Refining a nanobody against a Novosphingobium response regulatory domain

The target is a response regulatory domain-containing protein from Novosphingobium.

Target sequence: MGQSCCPNDGCRVLVLDDEPLILLDLEFAVEDAGCVPLTALELAEALAIAESEHIVAAILDVSLAHGQTCAPVAKALAERGVPYVLHTGDLDRMDEAVRKLGGVLVPKPTPAAVVVSRALEGVTLRQGA

Starting nanobody, numbered sequentially along the chain: QVQLVESGGGLVQAGGSLRLSCAASGFTISRAAAGWYRQAPGKEREFVAAINSDGSRTYYADSVKGRFTISRDNAKNTVYLQMNSLKPEDTAVYYCAVYFSRYYDDEDAGNYWGQGTQVTVSS

Structure prediction before any mutation:
Amino acid sequence: MGQSCCPNDGCRVLVLDDEPLILLDLEFAVEDAGCVPLTALELAEALAIAESEHIVAAILDVSLAHGQTCAPVAKALAERGVPYVLHTGDLDRMDEAVRKLGGVLVPKPTPAAVVVSRALEGVTLRQGA
Amino acid sequence: QVQLVESGGGLVQAGGSLRLSCAASGFTISRAAAGWYRQAPGKEREFVAAINSDGSRTYYADSVKGRFTISRDNAKNTVYLQMNSLKPEDTAVYYCAVYFSRYYDDEDAGNYWGQGTQVTVSS
């Protein structure tokens, strides 16, 4: 299912994961889906992208280095109406604050193509509304 | 069956250079992210460098930025690590890894590791 992404360009998809090989695997899957990945290894970088770039979807690792979570990025995206996936290895321990952010929960490991597909479903739903 | 074989390790004096190679078989590396990790005696394995499938994106640990360069030659199914300005603290067994999760039919989705190659940097 090919939905039109951004006006004039391909769809930009933010990908945040502090594990470099996972980040690069997801980057490939975003490109394979015909989208443009904007990748970040750490919270500050992802937040800057979420606040300054036009993105249509995001894939957010929940637990990051130094005890941080993706919550600030998810909040920024929600304020802009951007759908996102929460890509997590710890569904049982997920903080109530993170659960309240919304977004689609996708456990680790899930094949990268499936993770990307789940993120892009949010774009389709917004367009079809 | 996926196999990763590292080579190019050895003994080198501080300030010297080595180039590590990682040859993959049983798997077409051009569809996978690849990287290098290292483990010094008595320490945890640590990340060194990573490269995406077409080589357009790289990441490095802070301790090796500016000194090490990861690259890949997909036609040869091989990943490289050029190590310059080597320091004694770079002494470790270096492991090649690929992350394989593209197809669900592999029970061991995740990192696949080589056997490692020893790098020893003398002062």

Every structure and every change in binding described here is computed, not measured.

Q: Round 1 makes the replacement Y99F in the nanobody's CDR3. Is its predicted binding better, worse or a tie?

A: Worse. Tyr99 rests against Ile22 and Asp25 on a target helix, while the phenylalanine variant cannot be placed on the target with confidence. Only a hydroxyl is removed, so that polar tip may suit the spot beside Asp25, though no specific hydrogen bond explains the loss. The starting design remains the parent, on which the next round builds.

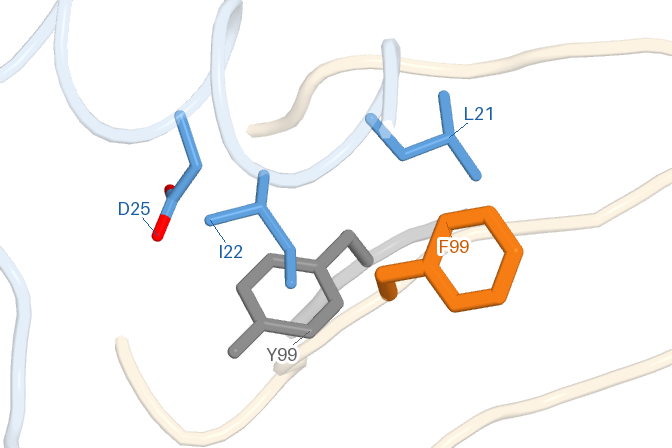
Y99F laid onto the parent's pose by Leu21, Ile22 and Asp25, with the old side chain gray, the new one orange and target residues blue. Dashes in these pictures mark polar contacts in a single prediction; the text goes by what most predictions agree on, which may be fewer bonds.

Q: How does A33E+G35I, in CDR1, rank against the parent in predicted binding?

A: Far below it. Ala33 and Gly35 both graze the target's Leu21, and Ala33 also brushes Leu24. The variant has no reliable pose. A charge beside these leucines could be costly, as could a branched side chain where there was none, but the effects cannot be separated. Both replacements are dropped.

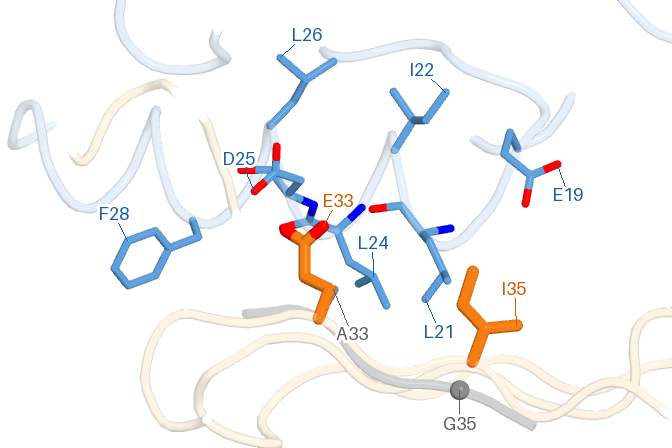
A33E+G35I laid onto the parent's pose near the target's Leu21, Leu24 and Asp25.

Q: Is modelled binding stronger or weaker with A34T, also in CDR1?

A: Neither; it is about equal. Alanine and threonine alike only skim the target's Leu21, so the extra methyl and hydroxyl seem to find nothing to engage. The parent keeps Ala34.

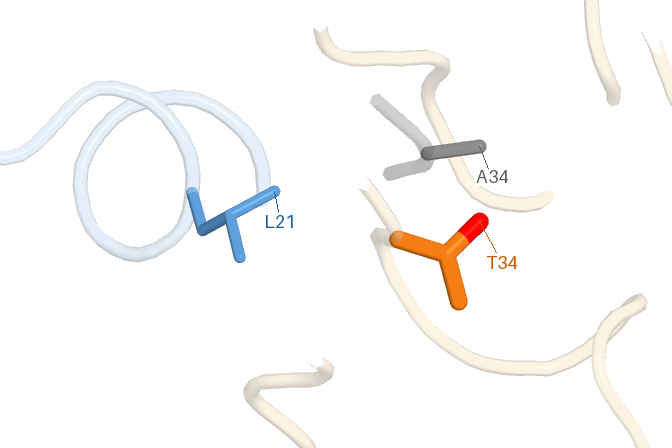
A34T beside the target's Leu21.

Q: Suppose N52G is introduced in CDR2. Is binding predicted to drop?

A: No, it is predicted to rise a great deal. Asn52 has only glancing contact with the target's Leu24, and so does Gly52, so the contacts do not explain the gain. Removing a polar side chain may let the loop settle more comfortably by the leucine, or glycine may allow a more favorable backbone shape. This variant becomes the parent.

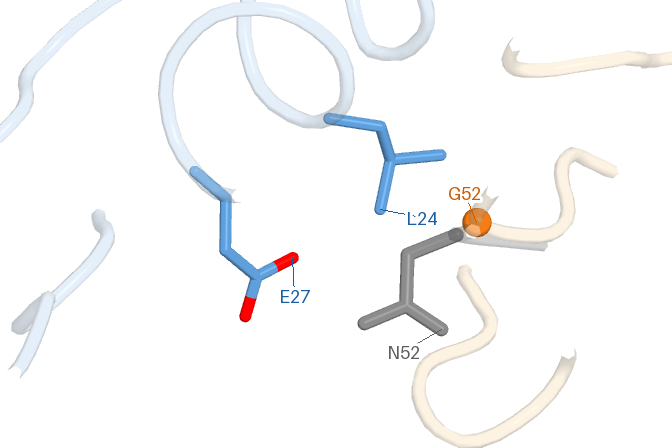
N52G near the target's Leu24 and Glu27.

Q: Which label fits the prediction for I51V+R57Y in CDR2: better, worse or tie?

A: Worse. Position 51 stays at the fringe of the target's Leu24 with either residue. Arg57 lies against Leu24 and Glu27, forming a salt bridge with Glu27 and a hydrogen bond to the target's Thr39. Tyr57 keeps only the packing on Glu27. A bulky, rigid ring may fit this polar edge poorly, although the valine could also contribute. Neither is kept.

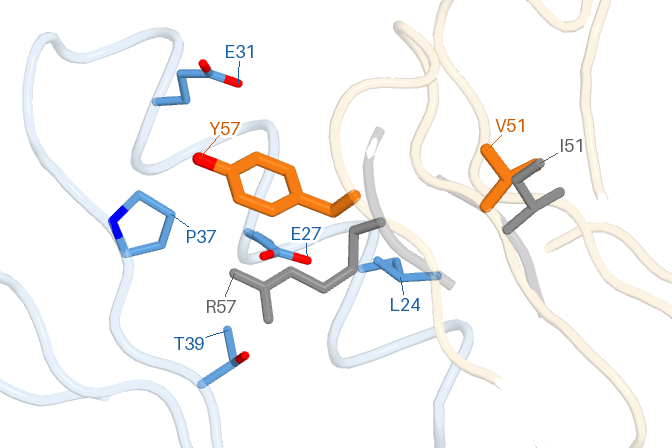
I51V+R57Y with the target's Leu24, Glu27 and Thr39.

Q: Where does Y59A, in CDR2, stand relative to the parent in computed binding?

A: Far below it. Tyr59 covers the target's Pro20, Leu24 and Leu41 and hydrogen-bonds to Thr39, whereas alanine merely brushes Leu24 and Phe28. The whole nanobody shifts, and its Ala33, Tyr37 and Arg57 lose their packing on Leu24, Leu21 and Glu27, respectively.

New contacts appear, including a salt bridge from Arg57 to the target's Asp32, but do not compensate. A methyl group is probably too small to hold this hydrophobic patch. Tyr59 stays.

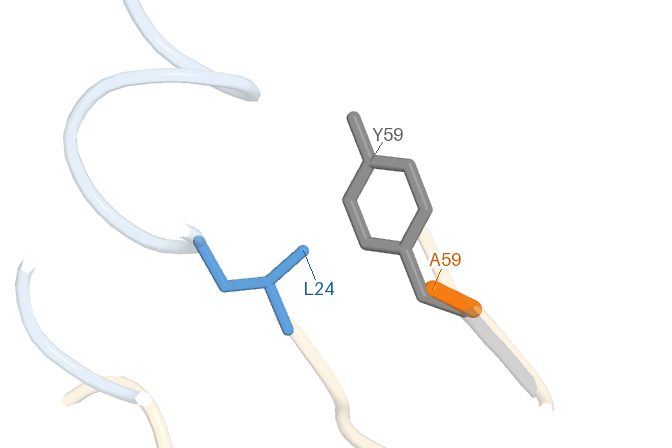
Y59A by the target's Leu24, with the parent laid onto the new pose.

Q: Does Y99E+S101E, in CDR3, make predicted binding stronger or weaker?

A: Weaker. In the parent, Tyr99 lies across the target's Leu21, Ile22 and Asp25. Ser101 hydrogen-bonds to Asp25, touches Pro111 and makes a backbone hydrogen bond with Ala112. Of all this, only position 99's contact with Leu21 survives, and both glutamates sit close to the negatively charged Asp25. Repulsion and lost contacts are likely causes, though each replacement's share is unknown. The pair is set aside.

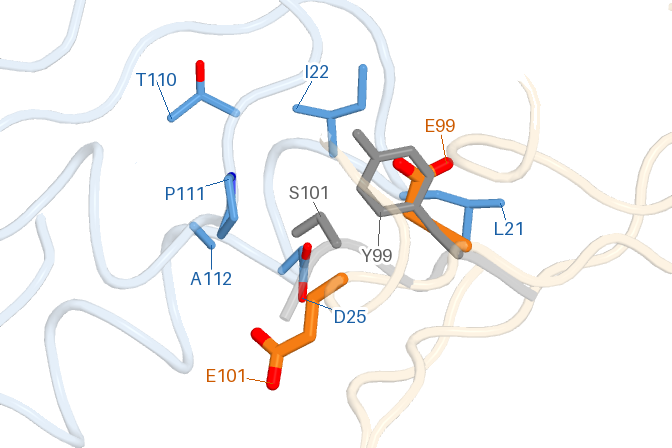
Y99E+S101E around the target's Ile22, Asp25, Pro111 and Ala112.

Q: If G52D is made in CDR2, is binding expected to fall?

A: Yes, it is predicted to fall sharply. Gly52 hardly reaches the target's Leu24, while Asp52 presses against it. More contact need not help: a carboxylate against a leucine probably gives up water without gaining a polar partner. Asparagine and aspartate both trail glycine here, suggesting that this position favors having no side chain. Gly52 is retained.

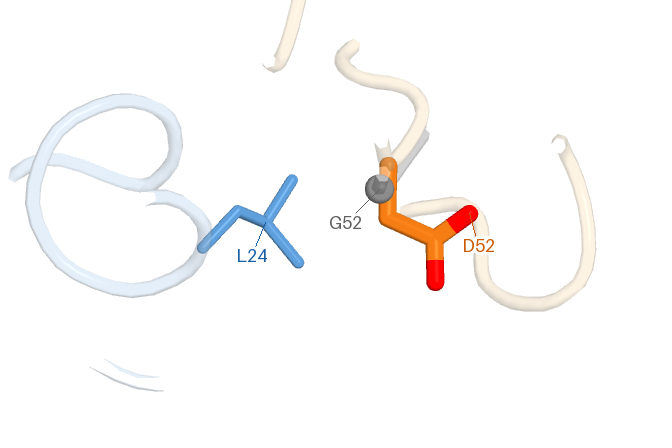
G52D next to the target's Leu24.

Q: Better, worse or tie: what is the prediction for Y59I in CDR2?

A: Better. Isoleucine reaches the same target residues as tyrosine, namely Pro20, Leu24 and Leu41, but gives up the hydrogen bond to Thr39. That bond is evidently dispensable. Together with the alanine result, this suggests that the patch needs enough nonpolar bulk, which a compact, branched side chain supplies well. The Ile59 variant is the new parent.

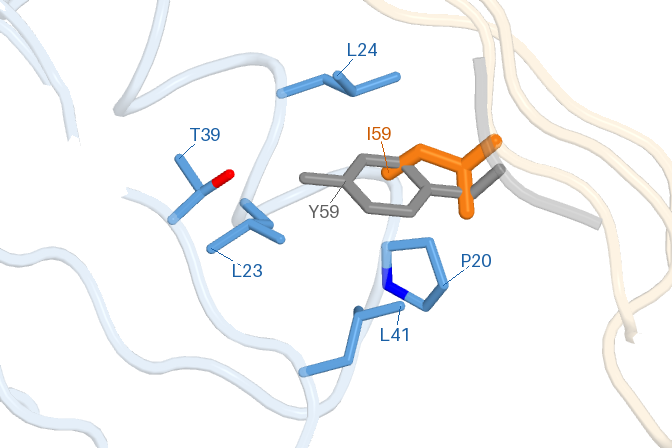
Y59I among the target's Pro20, Leu24, Thr39 and Leu41.

Q: How should A50M+I59W, around CDR2, be ranked against the parent in modelled binding?

A: Below it. Ala50 only grazes the target helix, while Met50 reaches Leu21, Leu24, Asp25 and Phe28. Trp59, however, keeps just Leu24 of isoleucine's partners, losing Pro20 and Leu41.

The pose moves. The nanobody's framework residues Tyr37 and Phe47 gain contacts around Pro20 and Leu21, but its Ala33 leaves Leu21 and its Arg57 leaves Glu27. The two larger side chains together may overfill the space, and neither is carried forward.

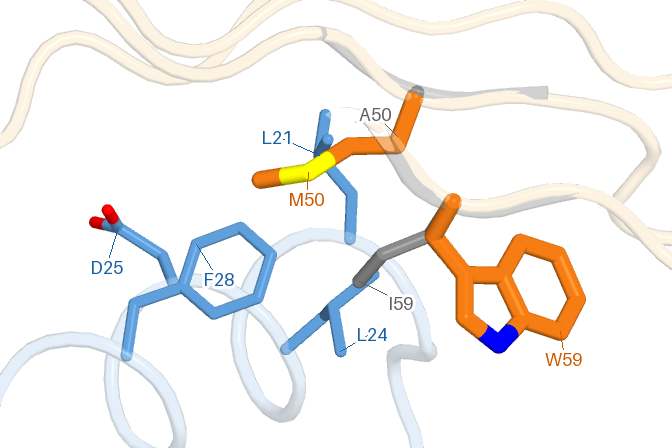
A50M+I59W by the target's Leu21, Leu24, Asp25 and Phe28, with the parent laid onto the new pose.

Q: Stronger or weaker: which word suits the predicted binding of R57H in CDR2?

A: Neither; the two are about equal. Histidine still lies against the target's Glu27 but lacks arginine's salt bridge. The bridge therefore seems to add little, perhaps because water competes for both charges. Its loss alone is thus an unconvincing explanation for round 5. The parent is unchanged.

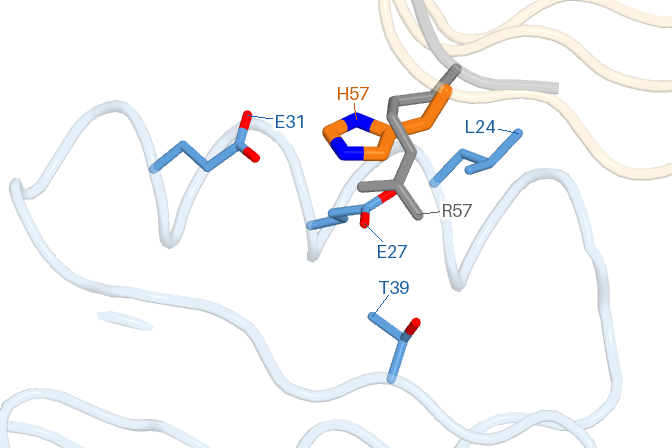
R57H near the target's Glu27, Glu31 and Thr39.

Q: Assume I51L is introduced in CDR2. Does predicted binding drop?

A: No, it is predicted to stay level. Leucine, like isoleucine, scarcely meets the target's Leu24, as one might expect from swapping similar residues at the interface's margin. The nanobody's Asp54 picks up contact with the target's Phe28, without a clear benefit. Ile51 remains.

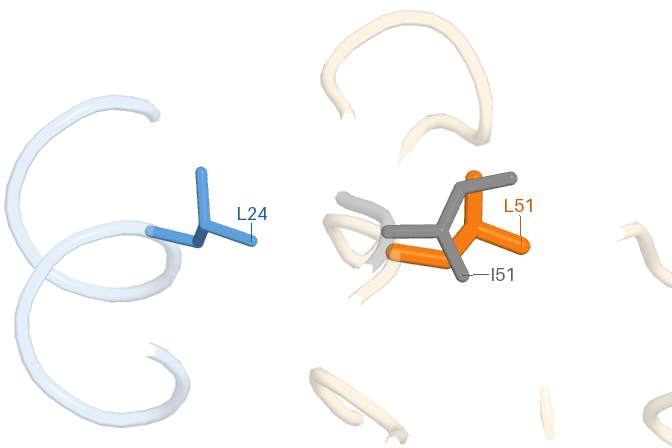
I51L beside the target's Leu24.

Q: Is G35F, in CDR1, computed to be better, worse or a tie?

A: Much worse. Gly35 sits just within reach of the target's Leu21, and with phenylalanine there, no dependable pose emerges. The ring probably takes space that Leu21 needs. Crowding could also explain round 2, where isoleucine occupied this position, although that variant changed Ala33 too. The glycine stays.

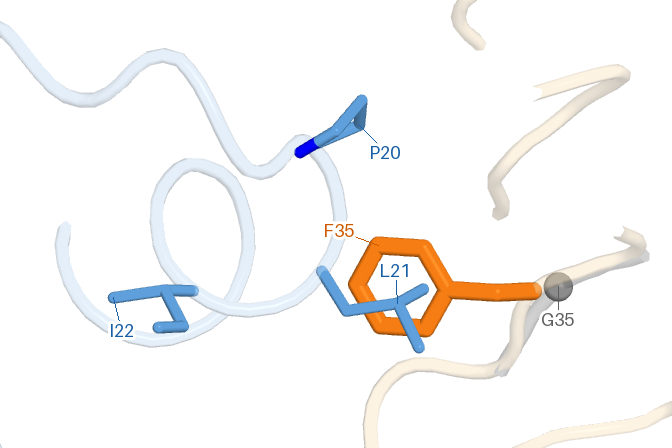
G35F laid onto the parent's pose by the target's Pro20, Leu21 and Ile22.

Q: Where does the prediction place S53R+R57S, in CDR2, relative to the parent?

A: Above it. Ser53 hardly reaches the target's Phe28, whereas Arg53 lies against it, and arginine's long chain and flat charged tip are well suited to an aromatic ring. Meanwhile, Ser57 trades the packing and salt bridge at the target's Glu27 for a hydrogen bond to it. Neither replacement is tested alone, so the credit belongs to the pair. Both enter the parent.

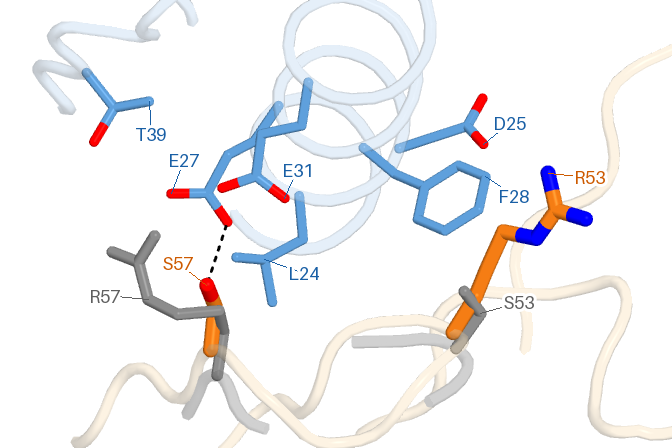
S53R+R57S with the target's Glu27 and Phe28.

Q: Is expected binding stronger or weaker with A33V+N111T, in CDR1 and CDR3?

A: Neither; it is much the same. Val33 extends alanine's contact with the target's Leu21 to Leu24 and Asp25. The nanobody's Asn111 lightly touches Leu21, and threonine makes no lasting contact. The effects could be small or could cancel, and the pair is not adopted.

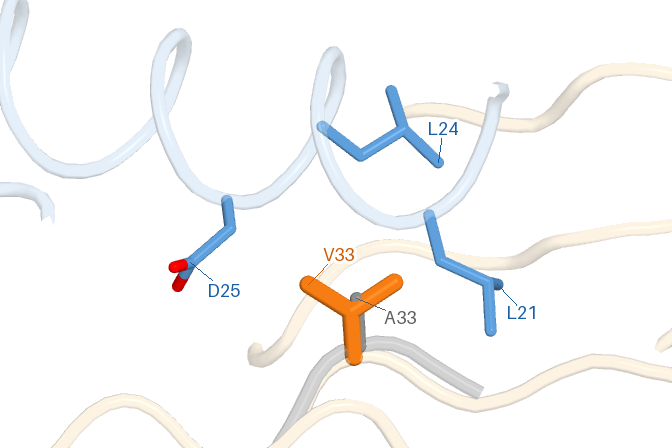
A33V near the target's Leu21, Leu24 and Asp25.

Q: With D105E introduced in CDR3, is binding predicted to decline?

A: No, it is predicted to hold level. Neither aspartate nor glutamate makes sustained contact with the target, so lengthening the side chain while keeping its charge probably matters little. The parent keeps Asp105.

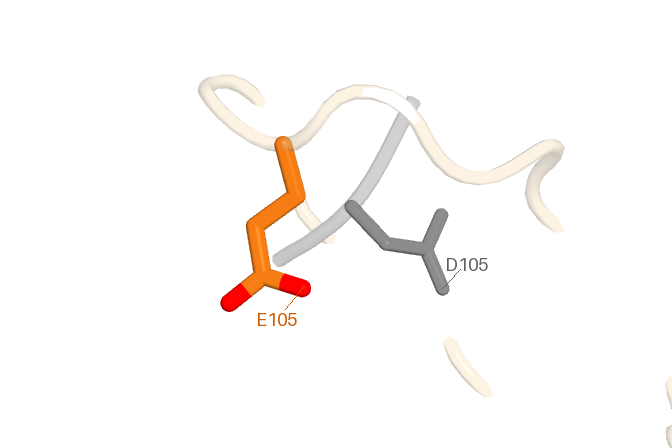
D105E, with no target residue close enough to be drawn.

Q: Which tag does the prediction give V98Y+Y99K in CDR3: better, worse or tie?

A: Worse. Position 98 only skims the target's Leu21, whether valine or tyrosine. Lys99 retains contact with Leu21 and Ile22 but loses Asp25, forming no salt bridge despite their opposite charges. A flexible chain may be a poor substitute for the tyrosine ring, though the added bulk at 98 could also be responsible. Both are discarded.

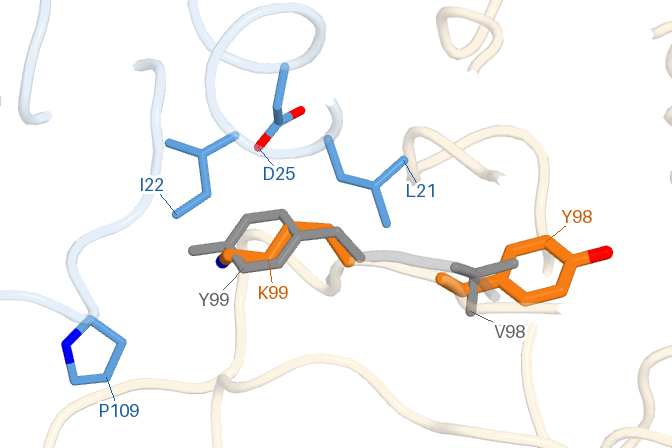
V98Y+Y99K near the target's Leu21, Ile22, Asp25 and Pro109.

The best design overall comes from round 14 and carries N52G+S53R+R57S+Y59I. It is predicted to bind far better than the starting nanobody, with a confidently modelled interface.

Final nanobody: QVQLVESGGGLVQAGGSLRLSCAASGFTISRAAAGWYRQAPGKEREFVAAIGRDGSSTIYADSVKGRFTISRDNAKNTVYLQMNSLKPEDTAVYYCAVYFSRYYDDEDAGNYWGQGTQVTVSS

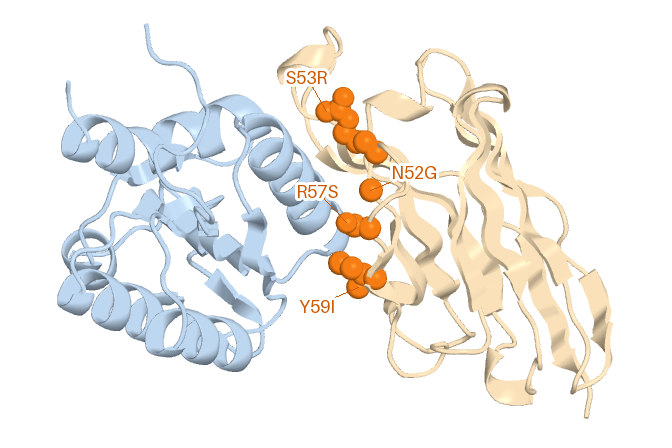
The final complex, with the target pale blue, the nanobody pale orange and the side chains that differ from the start as orange spheres.

What does this target want from a binder? The predictions favor a close fit along its largely hydrophobic helix from Pro20 to Phe28. The nanobody's Phe47 meets Pro20, Ala33 meets Leu21, and position 59 bridges Pro20, Leu24 and the loop residue Leu41. Isoleucine does best of the residues tried at 59, with alanine apparently too small. Near the target's Glu27 and Phe28, the favored combination is a small hydrogen-bonding serine at 57 and an arginine at 53, with the nanobody's Asp54 also touching Phe28. A salt bridge to Glu27 appears optional.

In CDR3, the predictions favor keeping Tyr99, hydroxyl included, across the target's Leu21, Ile22 and Asp25. The nanobody's Ser101, Tyr103 and Ala109 extend the interface to the target's Pro111, Val114 and Pro109, respectively.

Elsewhere, the models favor leaving room, with glycine at 35 beside the target's Leu21 and at 52 beside Leu24. They argue against bulk at 35, asparagine or aspartate at 52, large residues at 50 and 59 together, and a pair of acidic side chains facing the target's Asp25.